An isoleucine on the target's first strand lay in a hydrophobic patch beneath the nanobody's CDR3. The target was a type II toxin-antitoxin system RelE/ParE family toxin from unclassified Candidatus Altiarchaeales, possibly one domain of it. All structures here were modelled, so every effect on binding is a prediction rather than a measurement.

Target: MFTIIPGPGAKKFLKNLNKKIRERILNKIRGLSENPRPIGSIKVVGEKDTYRIRIGDYRVLYEIYYDREIILVAKIDRRDRIYG

Starting nanobody: QVQLQESGGGLVQAGGSLRLSCAASGNIFKDATLGWYRQAPGKERELVASIMEDGATAYADSVKGRFTISRDNAKNTVYLQMNSLKPEDTAVYYCAAFEYSSSSRRRRLPGFTEYWGQGTQVTVSS

Numbering runs sequentially along each chain, without an antibody scheme. All changes were made in the binder, and the starting design was the first lead.

## Variant 1: Y59H, Y100D, P110F

With Y59H in CDR2 and Y100D and P110F in CDR3, predicted affinity was far lower. No reliable complex emerged. Y100 had rested on target G7, P8, L72 and A74, a nonpolar surface probably ill suited to aspartate. P110 had met target Y65, while Y59 only grazed target M1.

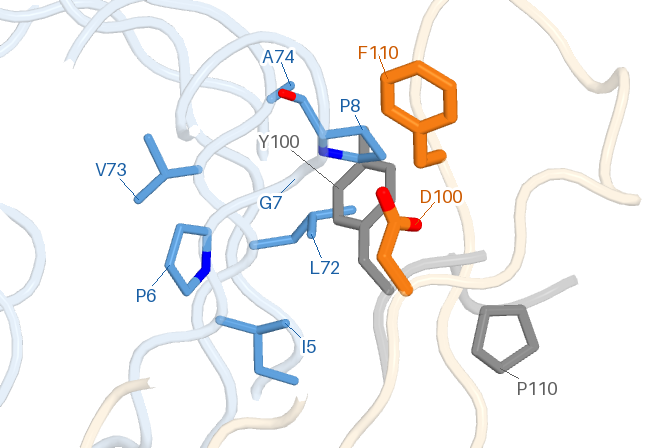
Y100D and P110F near target G7, P8, L72 and A74, with old side chains gray, new ones orange and target residues blue. Here and below, any dashes link polar atoms that lie close in one sampled model; only those that persist from model to model count as bonds in the text.

## Variant 2: T33V, E53Y, F112L

Combining T33V (CDR1), E53Y (CDR2) and F112L (CDR3) was expected to hurt greatly. Valine, lacking a hydroxyl, lost T33's hydrogen bond to the target's I4 backbone. Y53 traded a salt bridge with target K11 for contact with P6. F112 had spanned target I5, Y65, R68, I70 and L72, whereas leucine reached only I70. New framework contacts evidently did not compensate.

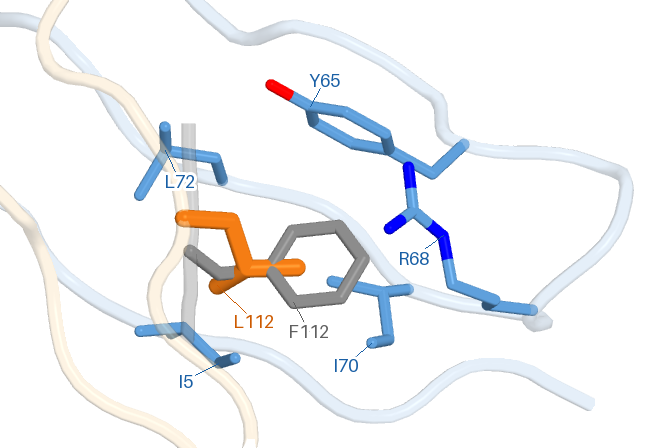
F112L beside target I5, Y65, R68, I70 and L72.

## Variant 3: Y59M, F112V

Y59M with F112V ranked lower than the current lead. M59 stayed peripheral. The small valine retained target I5 and I70 and made a backbone hydrogen bond to R68, but left Y65 and L72. Binder G111 also lost its bond to target Y65, suggesting a loosened loop.

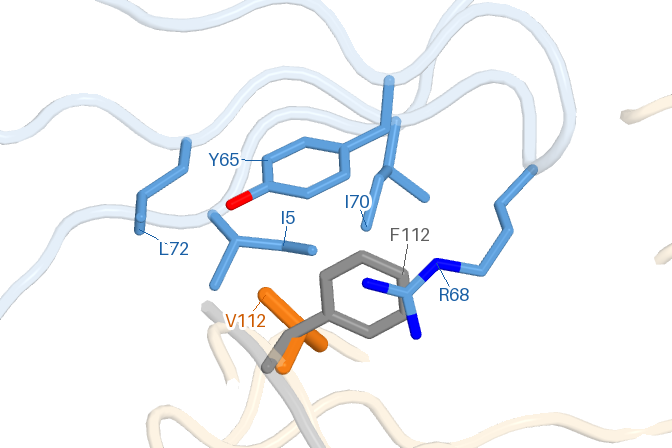
F112V beside target I5, Y65, R68, I70 and L72.

## Variant 4: T33L, A56V

Predicted affinity fell sharply with T33L and the CDR2 change A56V. The complex could not be modelled confidently. T33 had sat against target T3 and I4, and A56 against target R30. Leucine could not supply threonine's side-chain hydrogen bond and may have crowded the strand, although neither change was tested alone.

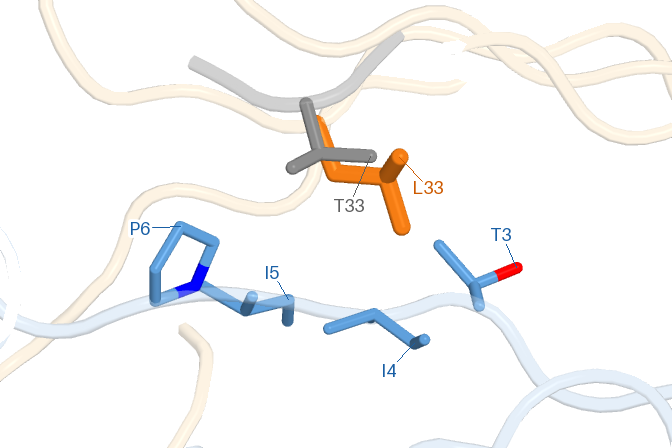
T33L, laid onto the earlier pose, near target T3, I4, I5 and P6.

## Variant 5: Y59L, L109W, E114W

Y59L, together with L109W and E114W in CDR3, ranked far lower. No dependable pose remained. Y59 and L109 had only brushed the target, but E114 had formed a salt bridge with target R68, which neutral tryptophan could not replace. The added bulk may also have disturbed the loop.

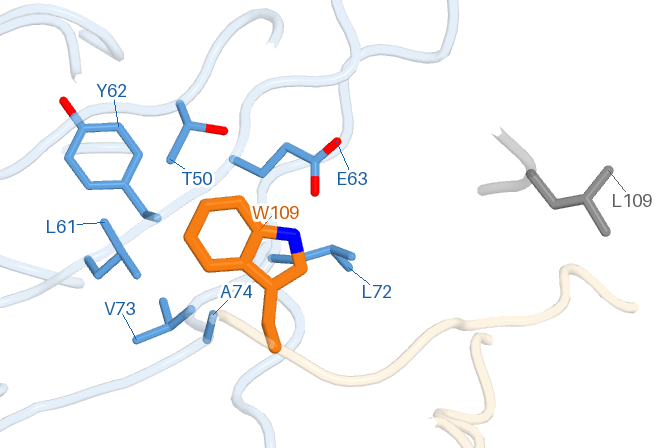
L109W, laid onto the earlier pose, near target T50, E63, L72 and A74.

## Variant 6: D31K, F112L

The CDR1 change D31K, paired with F112L, gave much lower predicted affinity. K31 kept the backbone hydrogen bond to target K11 but brought a like charge near it. L112 held only target I5 and I70, and binder P110 and G111 both let go of target Y65.

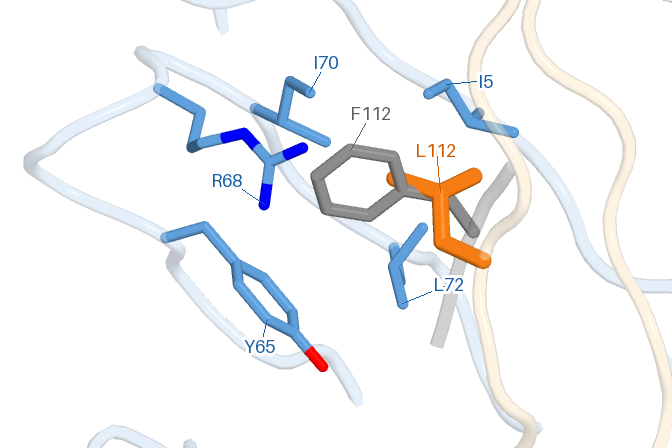
F112L near target I5, Y65, R68, I70 and L72.

## Variant 7: F98I, L109R

Two CDR3 changes, F98I and L109R, left predicted affinity about the same, and the current lead stayed. Isoleucine covered target T3, I5 and I70 as phenylalanine had, suggesting that nonpolar bulk mattered more than aromaticity. R109 made no lasting contact, but L109 had contributed little to begin with.

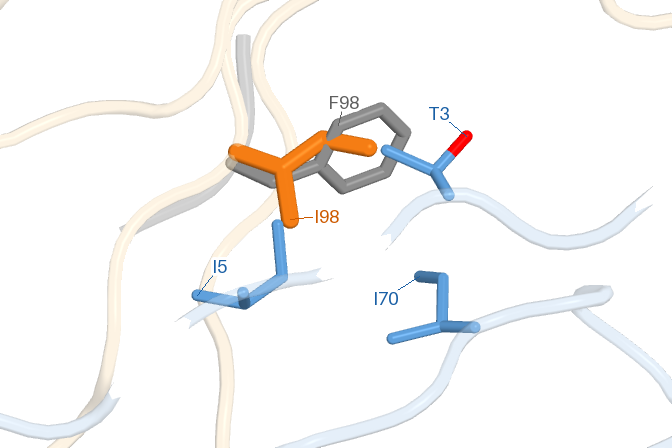
F98I beside target T3, I5 and I70.

## Variant 8: T33G, E114R

T33G plus E114R was expected to hurt badly. The binder found no convincing placement. Glycine removed the side chain that had engaged target T3 and I4, while arginine put a positive charge where glutamate had paired with target R68. Either could have been responsible.

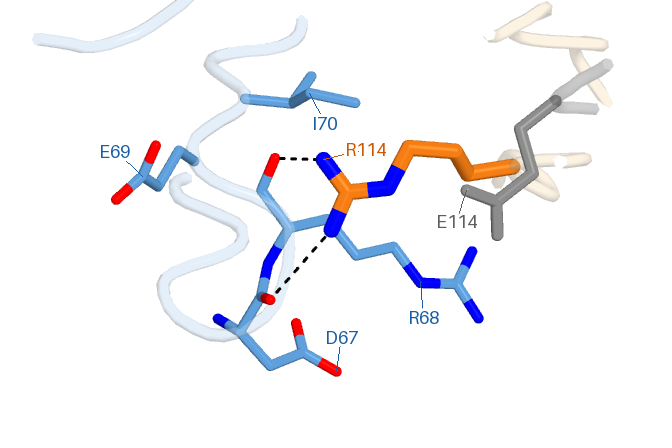
E114R near target D67, R68, E69 and I70.

## Variant 9: D31N, F112L

The variant carrying D31N and F112L ranked lower. N31 preserved the backbone bond to target K11, but L112 touched only target I5, and P110 and G111 again released target Y65. Variant 6 differed only at position 31 and fared worse, consistent with a penalty for positive charge near target K11.

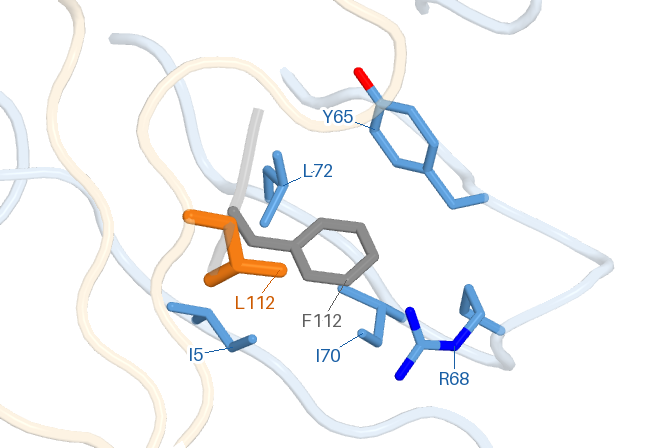
F112L alongside target I5, Y65, R68, I70 and L72.

## Variant 10: E53M, F98N

Predicted affinity was lower with E53M and F98N. Methionine lay along target P6, K11 and K15 but could not form the salt bridge to K11. Asparagine lost target I70 and set a polar amide against I5, probably a poor exchange on a hydrophobic patch.

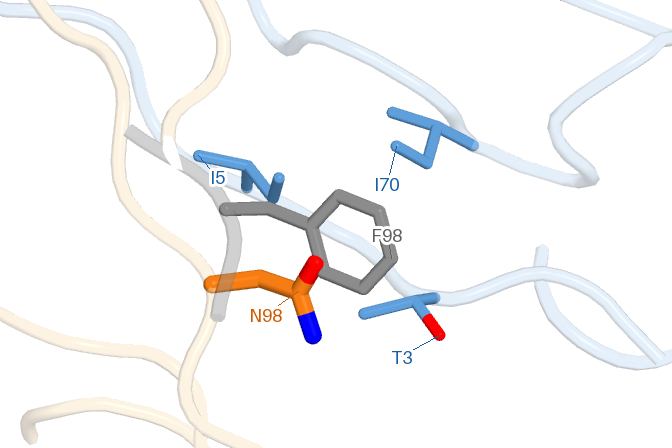
F98N beside target T3, I5 and I70.

## Variant 11: E53D, E99Y

E53D with the CDR3 change E99Y ranked higher and became the current lead. The shorter aspartate kept both the packing and the salt bridge with target K11. Y99, like the glutamate before it, merely skimmed target I5. These contacts did not explain the gain, and both changes were carried forward.

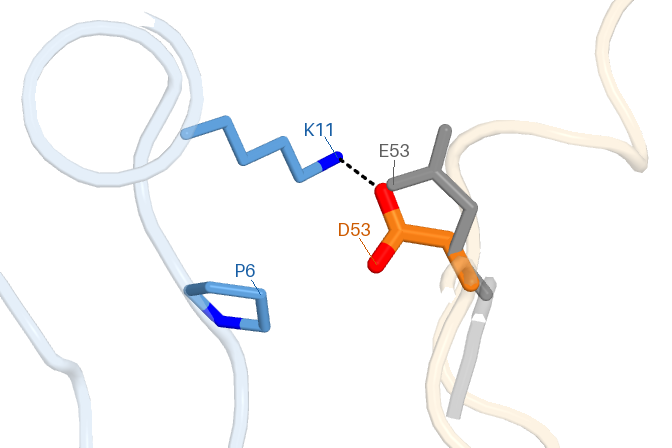
E53D beside target P6 and K11.

## Variant 12: Y59N, F98Y

Y59N and F98Y brought a large drop in predicted affinity. The contacts offered no explanation: position 59 still grazed target M1 and E34, and Y98 still covered target T3, I5 and I70. Burying a hydroxyl on that patch may have been costly, or Y59 may have supported the binder's own structure.

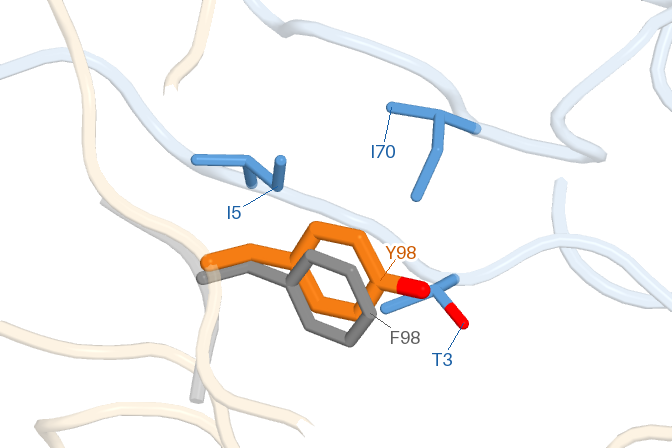
F98Y beside target T3, I5 and I70.

## Variant 13: D31T, A56G

D31T with A56G ranked about level with the current lead and was not kept. The bond from position 31 to target K11 survived, as suited a backbone interaction. Glycine largely withdrew from target R30, suggesting that alanine's methyl group had added little there.

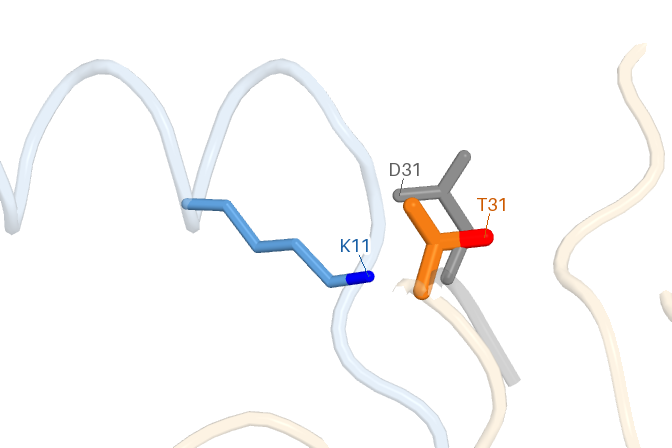
D31T beside target K11.

## Variant 14: Y100L, E114W

Together, Y100L and E114W were expected to hurt severely. The model gave no trustworthy pose. Leucine was nonpolar but lacked the broad ring that had covered target G7, P8 and L72. Tryptophan again removed the acidic partner of target R68, so the two effects could not be separated.

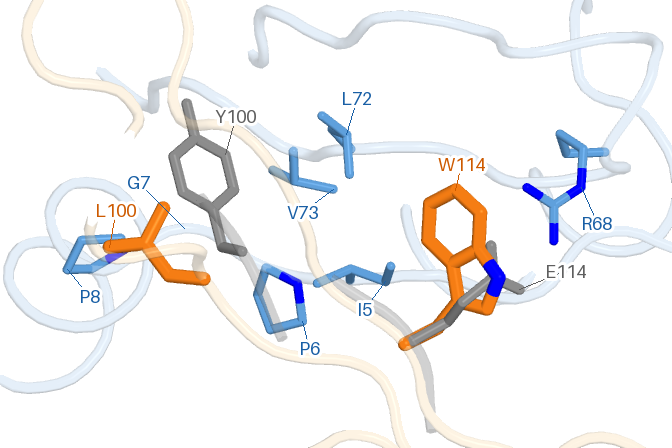
Y100L and E114W, laid onto the earlier pose, near target G7, P8, R68 and L72.

## Variant 15: F98Y, Y99G

Pairing F98Y with Y99G ranked far lower. Y98 kept phenylalanine's contacts, while G99 lost its light touch on target I5. Further along, Y100 left target L72, and P110 and G111 left target Y65. Glycine may have made CDR3 too flexible, though F98Y had now appeared in two steep declines.

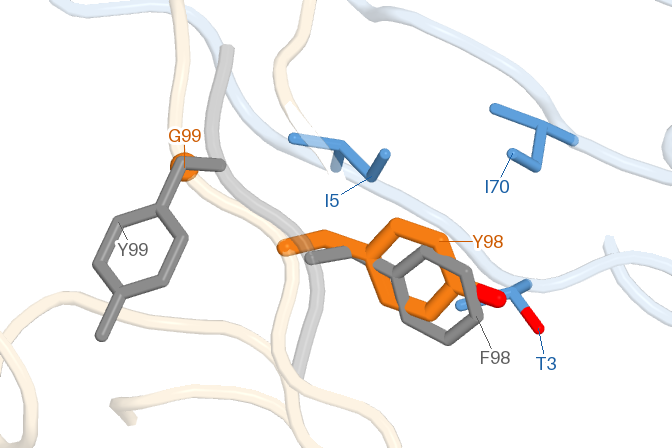
F98Y and Y99G near target T3, I5 and I70.

## Variant 16: D54F, A58N, F112L

With D54F and A58N in CDR2, plus F112L, predicted affinity was higher, and all three entered the current lead. The pose shifted. D54 had by then only skirted target L26 and R30, whereas phenylalanine settled against L14 and the aliphatic stems of K11 and K15. A58 had been marginal, but asparagine lay on target R30 and hydrogen-bonded to S33. Binder D53 added a salt bridge to target K15.

L112 reached only target I70, binder T33 lost its bond to target I4, and binder K64 lost its salt bridge to target E34. Since F112L had previously accompanied only declines, the stronger CDR2 contacts probably outweighed these losses.

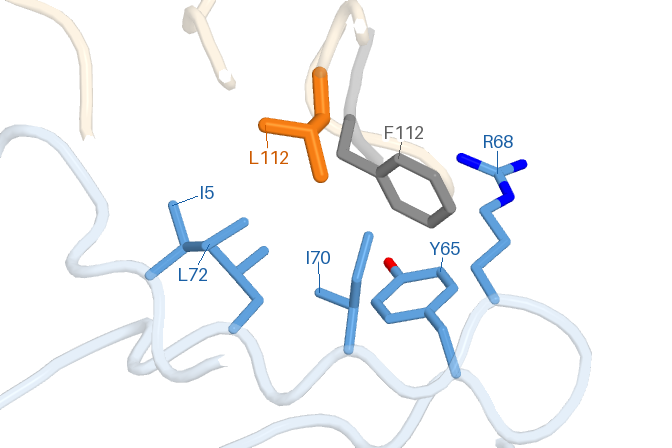
F112L with target I5, Y65, R68, I70 and L72.

## Variant 17: F54L, R108T

F54L and the CDR3 change R108T were expected to make little difference, and neither was retained. Leucine kept target L14 and K15 and exchanged K11 for L26, so either hydrophobe seemed to fit. Position 108 remained barely in reach of target E63 and Y65. The T33 and K64 bonds returned, while N58 lost its bond to target S33 and D53 its bridge to target K15.

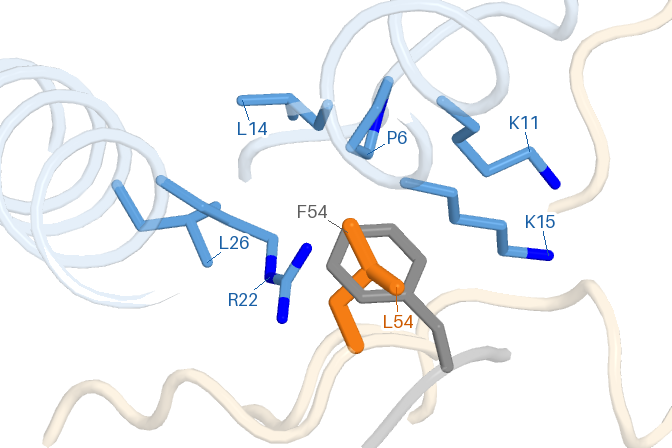
F54L among target K11, L14, K15 and L26.

## Variant 18: A56F, P110A

A56F with P110A was expected to help, and it became the current lead. Alanine at 56 had touched target L26, but the larger ring spanned both L26 and R30, plausibly covering more of the helix's nonpolar surface. Binder N58 gained target M1, while F54 left target L14. Position 110 had no stable contact before or after, which pointed to A56F without isolating it.

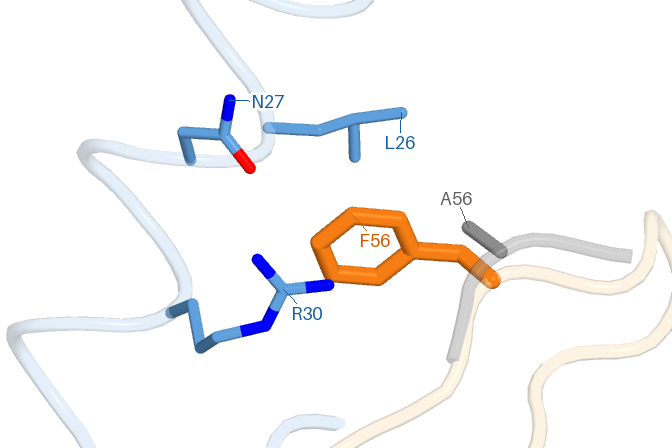
A56F beside target L26, N27 and R30.

## The final design

Variant 18 was the best overall, ranking far higher than the start, with a confidently predicted interface. It carried E53D, D54F, A56F, A58N, E99Y, P110A and F112L.

Final nanobody: QVQLQESGGGLVQAGGSLRLSCAASGNIFKDATLGWYRQAPGKERELVASIMDFGFTNYADSVKGRFTISRDNAKNTVYLQMNSLKPEDTAVYYCAAFYYSSSSRRRRLAGLTEYWGQGTQVTVSS

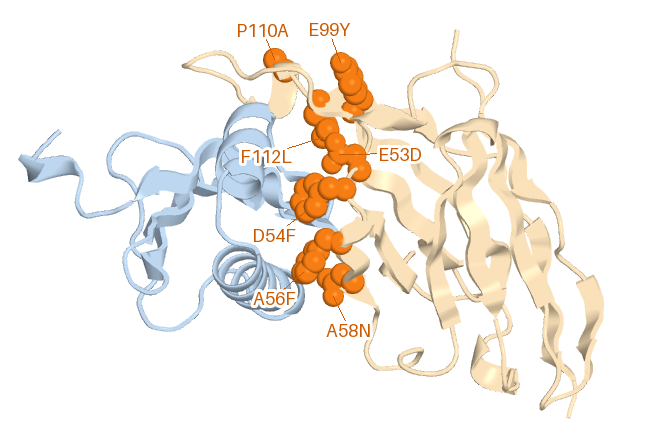
The final complex, with the target pale blue, the binder pale orange and side chains that differ from the start as orange spheres.

## What the target wanted

On the target's helices, the predictions favored an acid at binder 53 for K11, hydrophobes at 54 and 56 around L26 and R30, and asparagine at 58 for S33. On its strands, they favored a nonpolar residue at binder 98 over I5, tyrosine at 100 over G7 and L72, and glutamate at 114 opposite R68. Position 112 was hydrophobic throughout, but leucine there ranked higher only alongside the remodelled CDR2. In the final model, binder R108 also paired with target E47 and E63.

The predictions argued against polar groups at 98, lysine at 31, removing the acids at 53 or 114, and replacing T33, Y59 or Y100. Because changes always came in groups, these preferences remained inferences.